The target is an HTH LytTR-type domain-containing protein.

Target sequence: MILQNHFWGYINVKIFICNKMSEIISKTKLEINEFNQDKIMYIQAKKNYIYIKRVDNNVLIIKQTLEKIERDLENKKFIKTHKSFLVNCTCILNYSKKTCCVTLTSGEKIPVSRRQKGCVLDLASNSSIAIT

Starting minibinder sequence: EDGELDPDYYVIDINYNPKRKIHRITITINYREDGKPREIRIILEVDINNDDDVRDVEDDVRELLRKKFPKRERDKIVFHLRRAVNKARELQ

The predicted pose of the binder on its target:
């Protein structure tokens, strides 16, 4: 849905800009792979946009609601830690009760809301996530 | 606060979906942060024939990129976005 569109087959305009060159030109074939949920670290809603942070630190930004993303992700690989965050469970190292955050493999800290604390604790009891 | 990074290169694609009768704008920006290559990709759907919708997209792009790129670079990206929109309008 949001990450694949096989009906976008007609390129009307493509402009390639390189800071070494003023007007640009070199075209690289982009390999468009289907969306791989295993490569997503977390998804954050900000204003009217969704930021999809990948494990390689690349970011995809789309105009969408977190609710719709959540429906499209329907497997159990992601946990909602906060109204604005969906986090890949395999990327969580620990949960801190003191700071109410999970720490990801990147070192980033993602908040856990009071409403979602129980779900995070349940996940940690069934996994290798350390509770501190 | 405005970012201070410079893009290495970026690509602006505009594609038309004939079923939905709407254009998709994809902006892919490659840059370096702490010496490491990074990519931001922004995907937007817009009626390129609606000037208010285009203006809204331009404003959104400026704000989405504010934390990474200085105003001069964001203005350049939006200038090329408008060029792409104008060219796409000509090809309709």
């Amino acid at each position: 849905m949001i990450l694949q569109n096989h009906f976008w087959g007609y390129i009307n305009v493509k402009i390639f800009i390189c800071n070494k060159m003023s007007e640009i030109i070199s075209k690289t074939k982009l390999e468009i792979n289907e969306f791989n949920q295993d490569k997503i670290m977390y998804i954050q809603a900000k204003k009217n946009y969704i930021y999809i942070k990948r494990v390689d630190n690349n970011v995809l930004i789309i105009k969408q609601t977190l609710e719709k993303i959540e429906r499209d992700l329907e497997n159990k690989k992601f946990i909602k830690t906060h109204k604005s965050f969906l986090v890949n469970c395999t990327c969580i190292l620990n949960y801190s009760k003191k700071t109410c955050c999970v720490t990801l493999t990147s070192g980033e800290k993602i908040p856990v809301s009071r409403r979602q604390k129980g779900c995070v604790l349940d996940l940690a009891s069934n996994s290798s996530i350390a509770i501190t | 606060e405005d970012g201070e990074l410079d893009p290495d290169y970026y690509v602006i694609d505009i594609n038309y979906n004939p079923k939905r009768k709407i254009h998709r704008i994809t902006i892919t920006i490659n840059y370096r942060e702490d010496g490491k290559p990074r990519e931001i990709r922004i995907i937007l759907e817009v009626d390129i024939n609606n000037d208010d919708d285009v203006r809204d997209v331009e404003d959104d792009v400026r704000e989405l990129l504010r934390k990474k790129f200085p105003k001069r670079e964001r203005d350049k990206i939006v200038f090329h976005l408008r060029r792409a929109v104008n060219k796409a309008r000509e090809l309709q």

Every complex described here is modelled, and every binding outcome is a prediction rather than a measurement.

Is the binder variant I42F predicted to bind the target more strongly than the starting design? No, it appears to bind more weakly. In the binder's third strand, both side chains rest against target I61, but with phenylalanine the binder shifts and its L64 loses contact with target Y51. The ring may be too bulky here. The starting design remains the current lead.

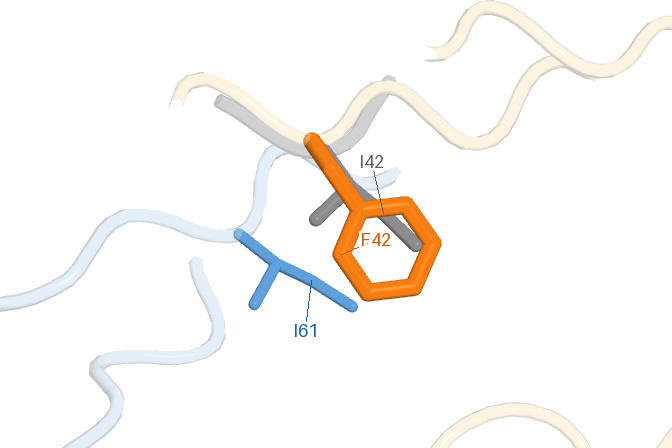
I42F beside target I61, with the old binder laid onto the new pose, the old side chain gray, the new one orange and the target blue. The close-ups each come from a single predicted structure, whose polar contacts are dashed; some don't hold up in repeat predictions, and the text doesn't count them.

Is P7G/D13E expected to make a better binder than the current lead? No, they are on par. In the binder's first strand, E13 keeps the contact with target K14 and adds a salt bridge, while loop position 7 loses its backbone hydrogen bond to target N19. The effects may cancel, or both may be small. Neither change is kept.

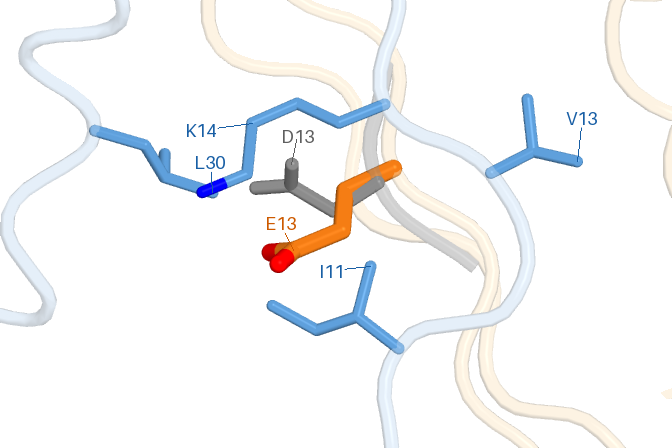
D13E with target I11, V13, K14 and L30.

Does E39W raise, lower or preserve predicted binding? It raises it. Binder E39, in the third strand, lies against target N58 and makes backbone hydrogen bonds to N58 and V59. Tryptophan keeps all of this and also packs against target R54 and V59, so the gain probably comes from the broad ring covering more surface. This variant becomes the current lead.

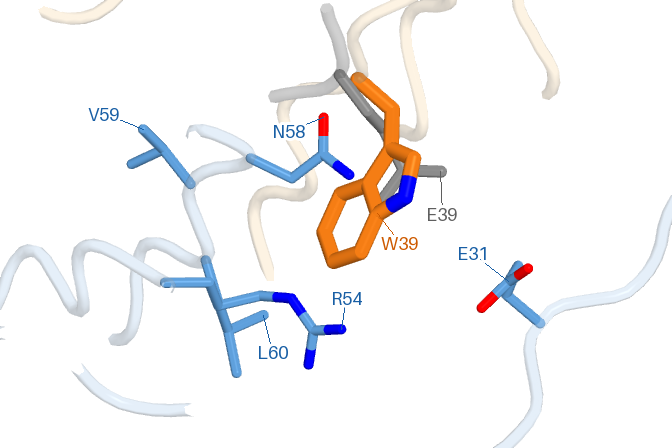
E39W among target E31, R54, N58, V59 and L60.

Does D8E/Y9F improve the modelled affinity? No, affinity is steady. In the binder's first strand, position 8 still pairs with the backbone of target N19, and the ring at 9 still sits against target F16 and C18. The tyrosine hydroxyl seems dispensable, but neither change is carried forward.

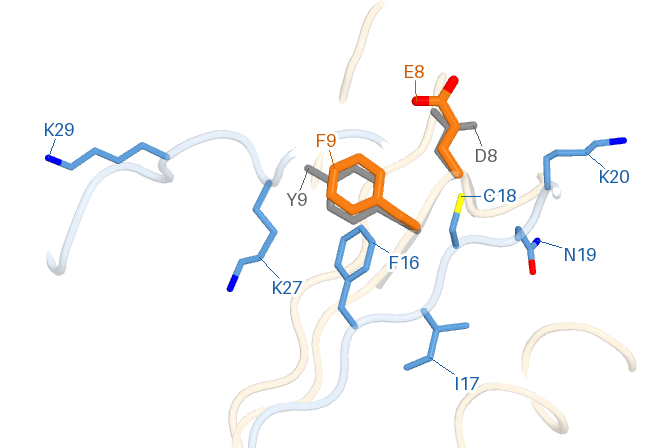
D8E/Y9F near target F16, I17, C18 and N19.

Is D8W/I42A predicted to bind more strongly than the current lead? No, it appears weaker. Binder position 8 loses its backbone hydrogen bond with target N19 and only grazes C18 and N19, while the small alanine at 42 hardly reaches target I61. Either loss could account for the result, and both changes are dropped.

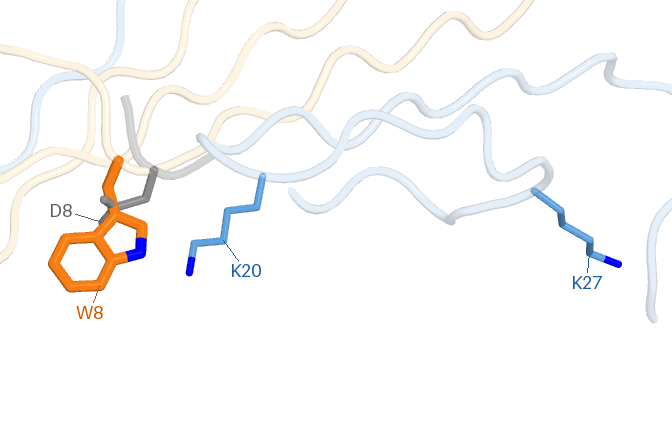
D8W with target K20 and K27.

Would N17H/W39E make a better binder? No, it is predicted to be a poorer one. The binder's first-strand position 17 loses its contact with target W8, and restoring glutamate at 39 gives up the packing against target R54 and V59. Since E39W helps on its own, undoing it probably hurts; the share due to N17H is unknown. The current lead stands.

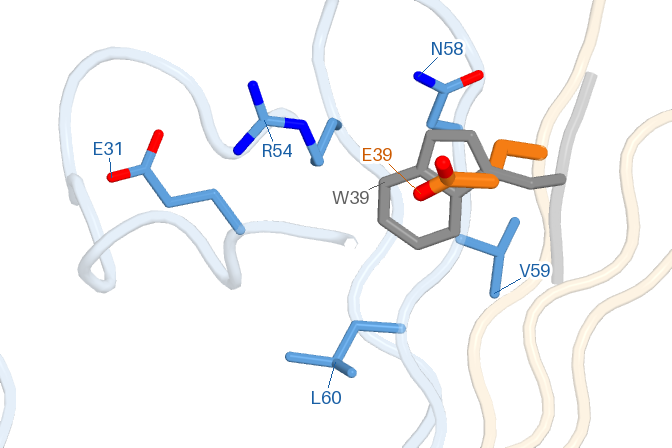
W39E among target E31, R54, N58, V59 and L60.

Does L64R raise, lower or preserve computed binding? It lowers it sharply. L64, in the binder's first helix, nestles against target Y49, Y51 and I61. With arginine there, the binder cannot be placed reliably on the target, so no new contacts can be described. A long, charged side chain probably suits this largely nonpolar patch badly, and the change is discarded.

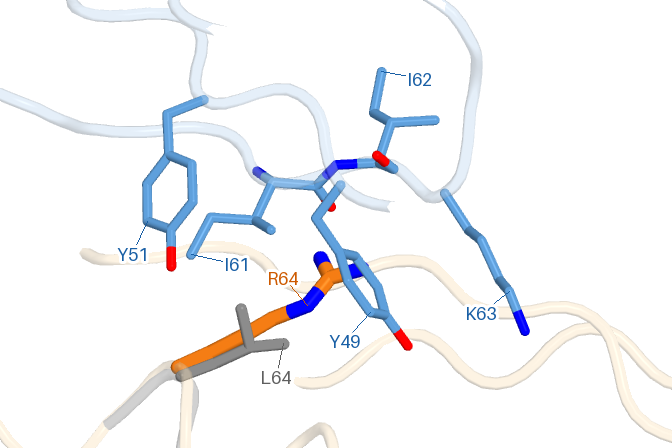
L64R laid onto the earlier design's pose, near target Y49, Y51 and I61.

Does L64E/A88M improve the predicted affinity? No, affinity drops steeply. Binder E64 hydrogen-bonds to target Y51 but loses the leucine's packing. In the second helix, A88 only brushes target V13, whereas M88 reaches I11, N12 and V13; binder I43 and L44 also gain contacts with target K63. These additions do not rescue the variant, which is set aside. Charge at 64 is again the likely cause, though the pairing leaves that unproven.

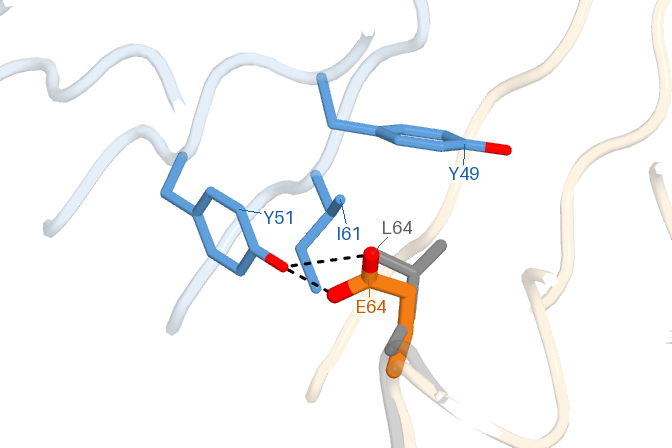
L64E with target Y49, Y51 and I61.

Is R41K/A88V predicted to bind more strongly? No, it appears comparable. In the binder's third strand, K41 keeps the backbone pairing with target V59 and I61 and the contact with L60, and trades packing against target E31 for a salt bridge with E34. Binder V88 now rests on target V13, and binder N15 on target N12. The new contacts bring no evident benefit, and the current lead stays.

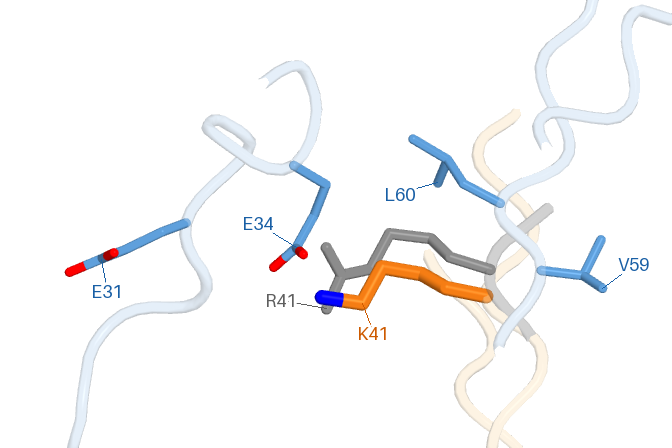
R41K with target E31, E34, V59 and L60.

Is the W39P/L64R version a better binder than the current lead? No, it is predicted to be far poorer and is not kept. No dependable arrangement of the complex emerges. Proline lacks both the tryptophan's broad surface and the backbone NH used in strand pairing, so it could disturb the contact with target V59. However, L64R alone does similar damage, which hides any cost of W39P.

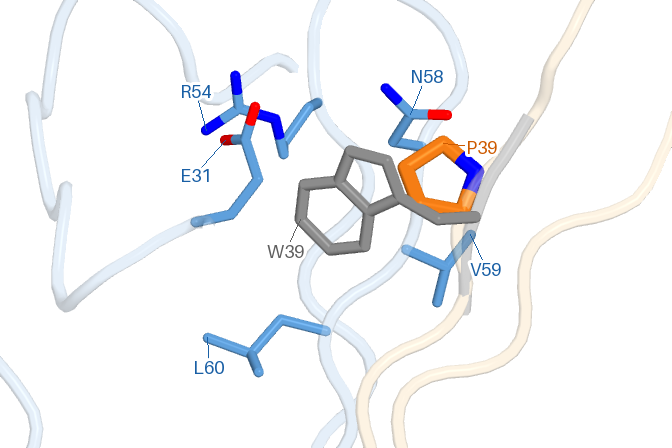
W39P laid onto the earlier design's pose, near target R54, N58 and V59.

Does W39Y/K87Y raise, lower or preserve predicted binding? It lowers it. Binder Y39 holds the backbone hydrogen bonds and the contact with target N58, but no longer packs against R54 or V59. In the second helix, Y87 touches target V13 as the lysine does, and binder R41 gains a salt bridge with target E34. The smaller ring at 39 is a plausible cause, although K87Y may contribute. Neither change is kept.

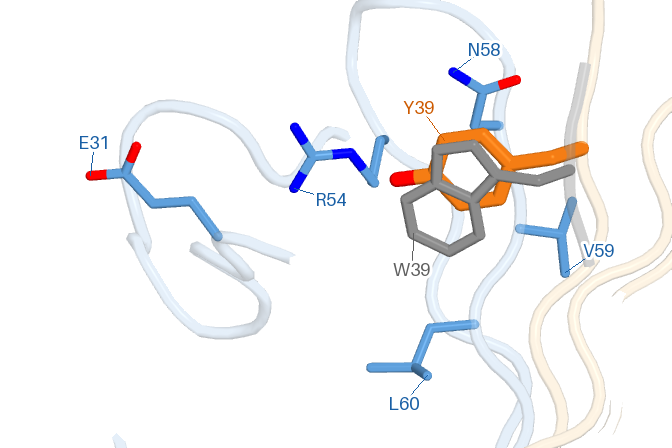
W39Y among target E31, R54, N58, V59 and L60.

Does N15Q/L64I improve the modelled affinity? Yes, affinity improves. In the binder's first strand, N15 only skims target I11 and N12, whereas the longer Q15 lies against target Y10. Binder I64 meets the same target Y49, Y51 and I61 as leucine, staying nonpolar with a different branching. Longer reach at 15, a closer fit at 64, or both may be responsible. This variant becomes the current lead.

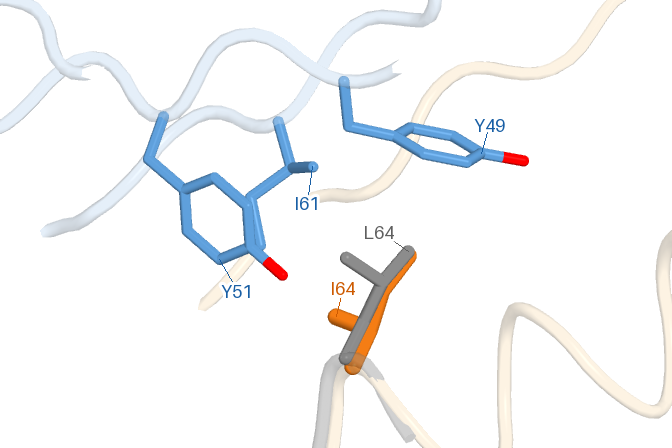
L64I with target Y49, Y51 and I61.

Is D13T/K87N predicted to bind more strongly? No, it appears comparable. Binder position 13 loses its steady contact with target K14, N87 still touches target V13, and the binder's placement shifts. Neither original charge seems essential, and the current lead is unchanged.

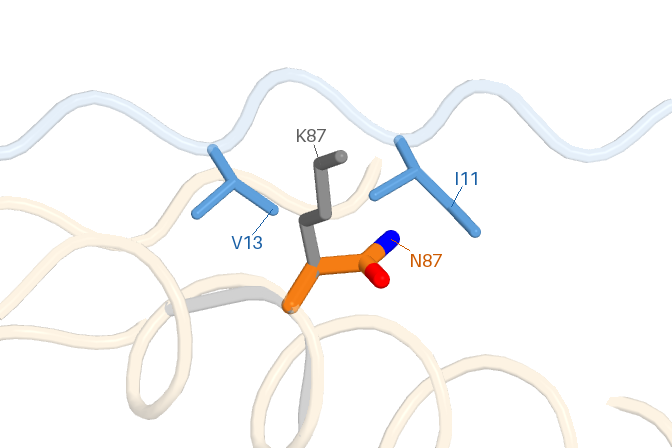
K87N near target I11 and V13, with the old binder laid onto the new pose.

Would L44V/L91Q make a better binder than the current lead? Yes, it is predicted to be the better one. In the binder's third strand, V44 keeps the contact with target Y49 and adds K63. In the second helix, L91 scarcely meets target V13, whereas Q91 hydrogen-bonds to the backbone of target N12. Binder I43 also pairs with the backbone of target K63, and W39 reaches target L60. The smaller valine may let the strands pair further, and the amide may secure the helix, but their effects cannot be separated. Both enter the current lead.

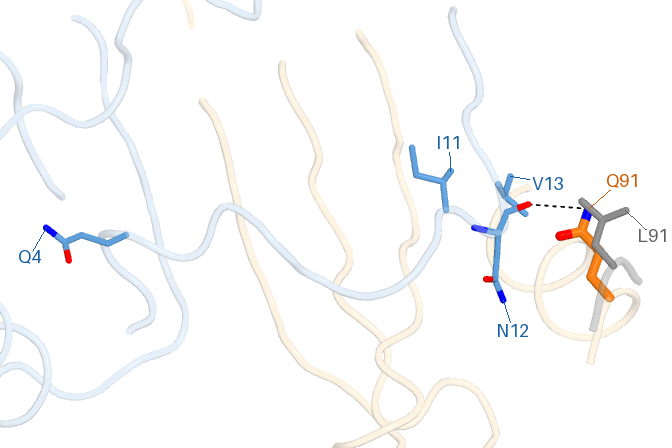
L91Q with target Q4, I11, N12 and V13.

Does R38Y raise, lower or preserve computed binding? It preserves it. Either side chain at this third-strand binder position lies against target N57, which suggests that the contact does not need a positive charge. R38 stays.

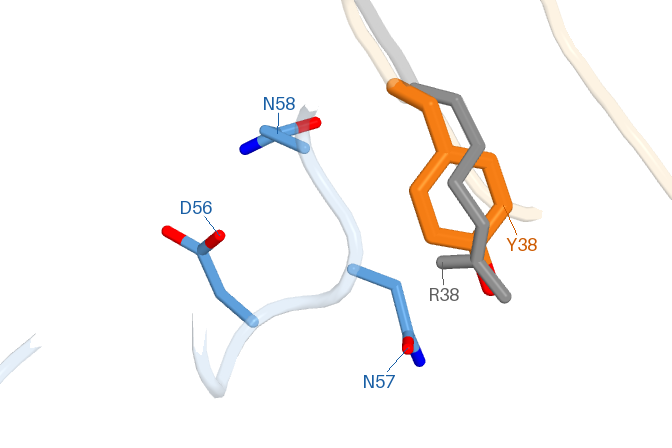
R38Y beside target D56, N57 and N58.

Does I12Y improve the predicted affinity? No, affinity is steady. In the binder's first strand, Y12 keeps the backbone pairing with target I15 and adds packing against I17. The binder shifts, however, parting its V11 from target K14 and its R83 from target I15. Gains and losses may balance, and the change is not kept.

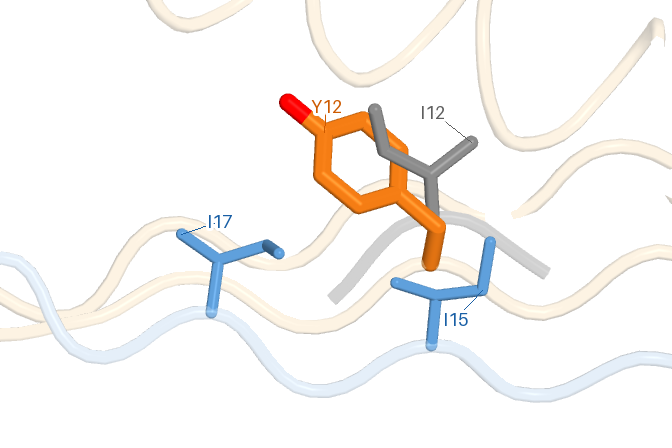
I12Y with target I15 and I17.

The best design overall carries N15Q/E39W/L44V/L64I/L91Q. It is predicted to bind far better than the starting design, and its interface is modelled with confidence.

Final sequence: EDGELDPDYYVIDIQYNPKRKIHRITITINYREDGKPRWIRIIVEVDINNDDDVRDVEDDVREILRKKFPKRERDKIVFHLRRAVNKAREQQ

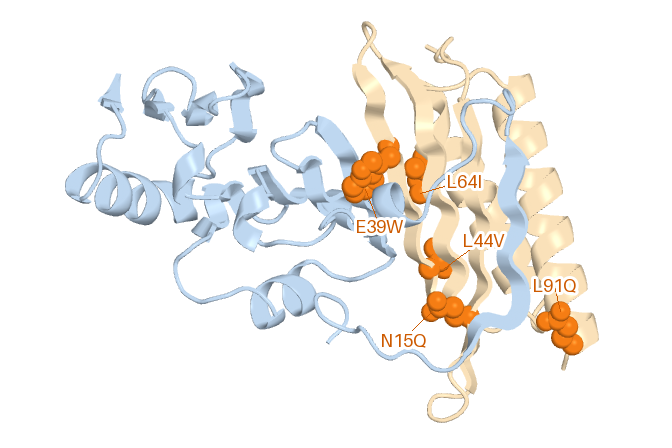
The final complex, with the target pale blue, the binder pale orange and the side chains that differ from the start as orange spheres.

The predictions favor a binder that pairs backbones with two stretches of this target: the binder's first strand runs along target Y10 to N19, and its third along target V59 to K63. Mostly nonpolar contacts accompany this pairing, including an aromatic ring at binder position 9 against target F16 and C18, and the second helix over target V13, I15 and I17.

The clearest preference is for tryptophan at binder position 39, covering target R54, N58 and V59. Position 64 calls for a branched nonpolar side chain against target Y49 and I61, and position 42 does best with isoleucine among the residues tried. Q15 with I64, and V44 with Q91, are favored as pairs. Binder positions 12, 13, 38, 41 and 87 appear more tolerant, and variants that add a salt bridge show no net predicted gain from it.

The predictions argue most strongly against charge at binder position 64, and also against a bulky ring at 42. With less certainty, because these changes come in pairs, they disfavor shrinking the side chain at 42, placing tyrosine or proline at 39, and losing the backbone pairing at 8.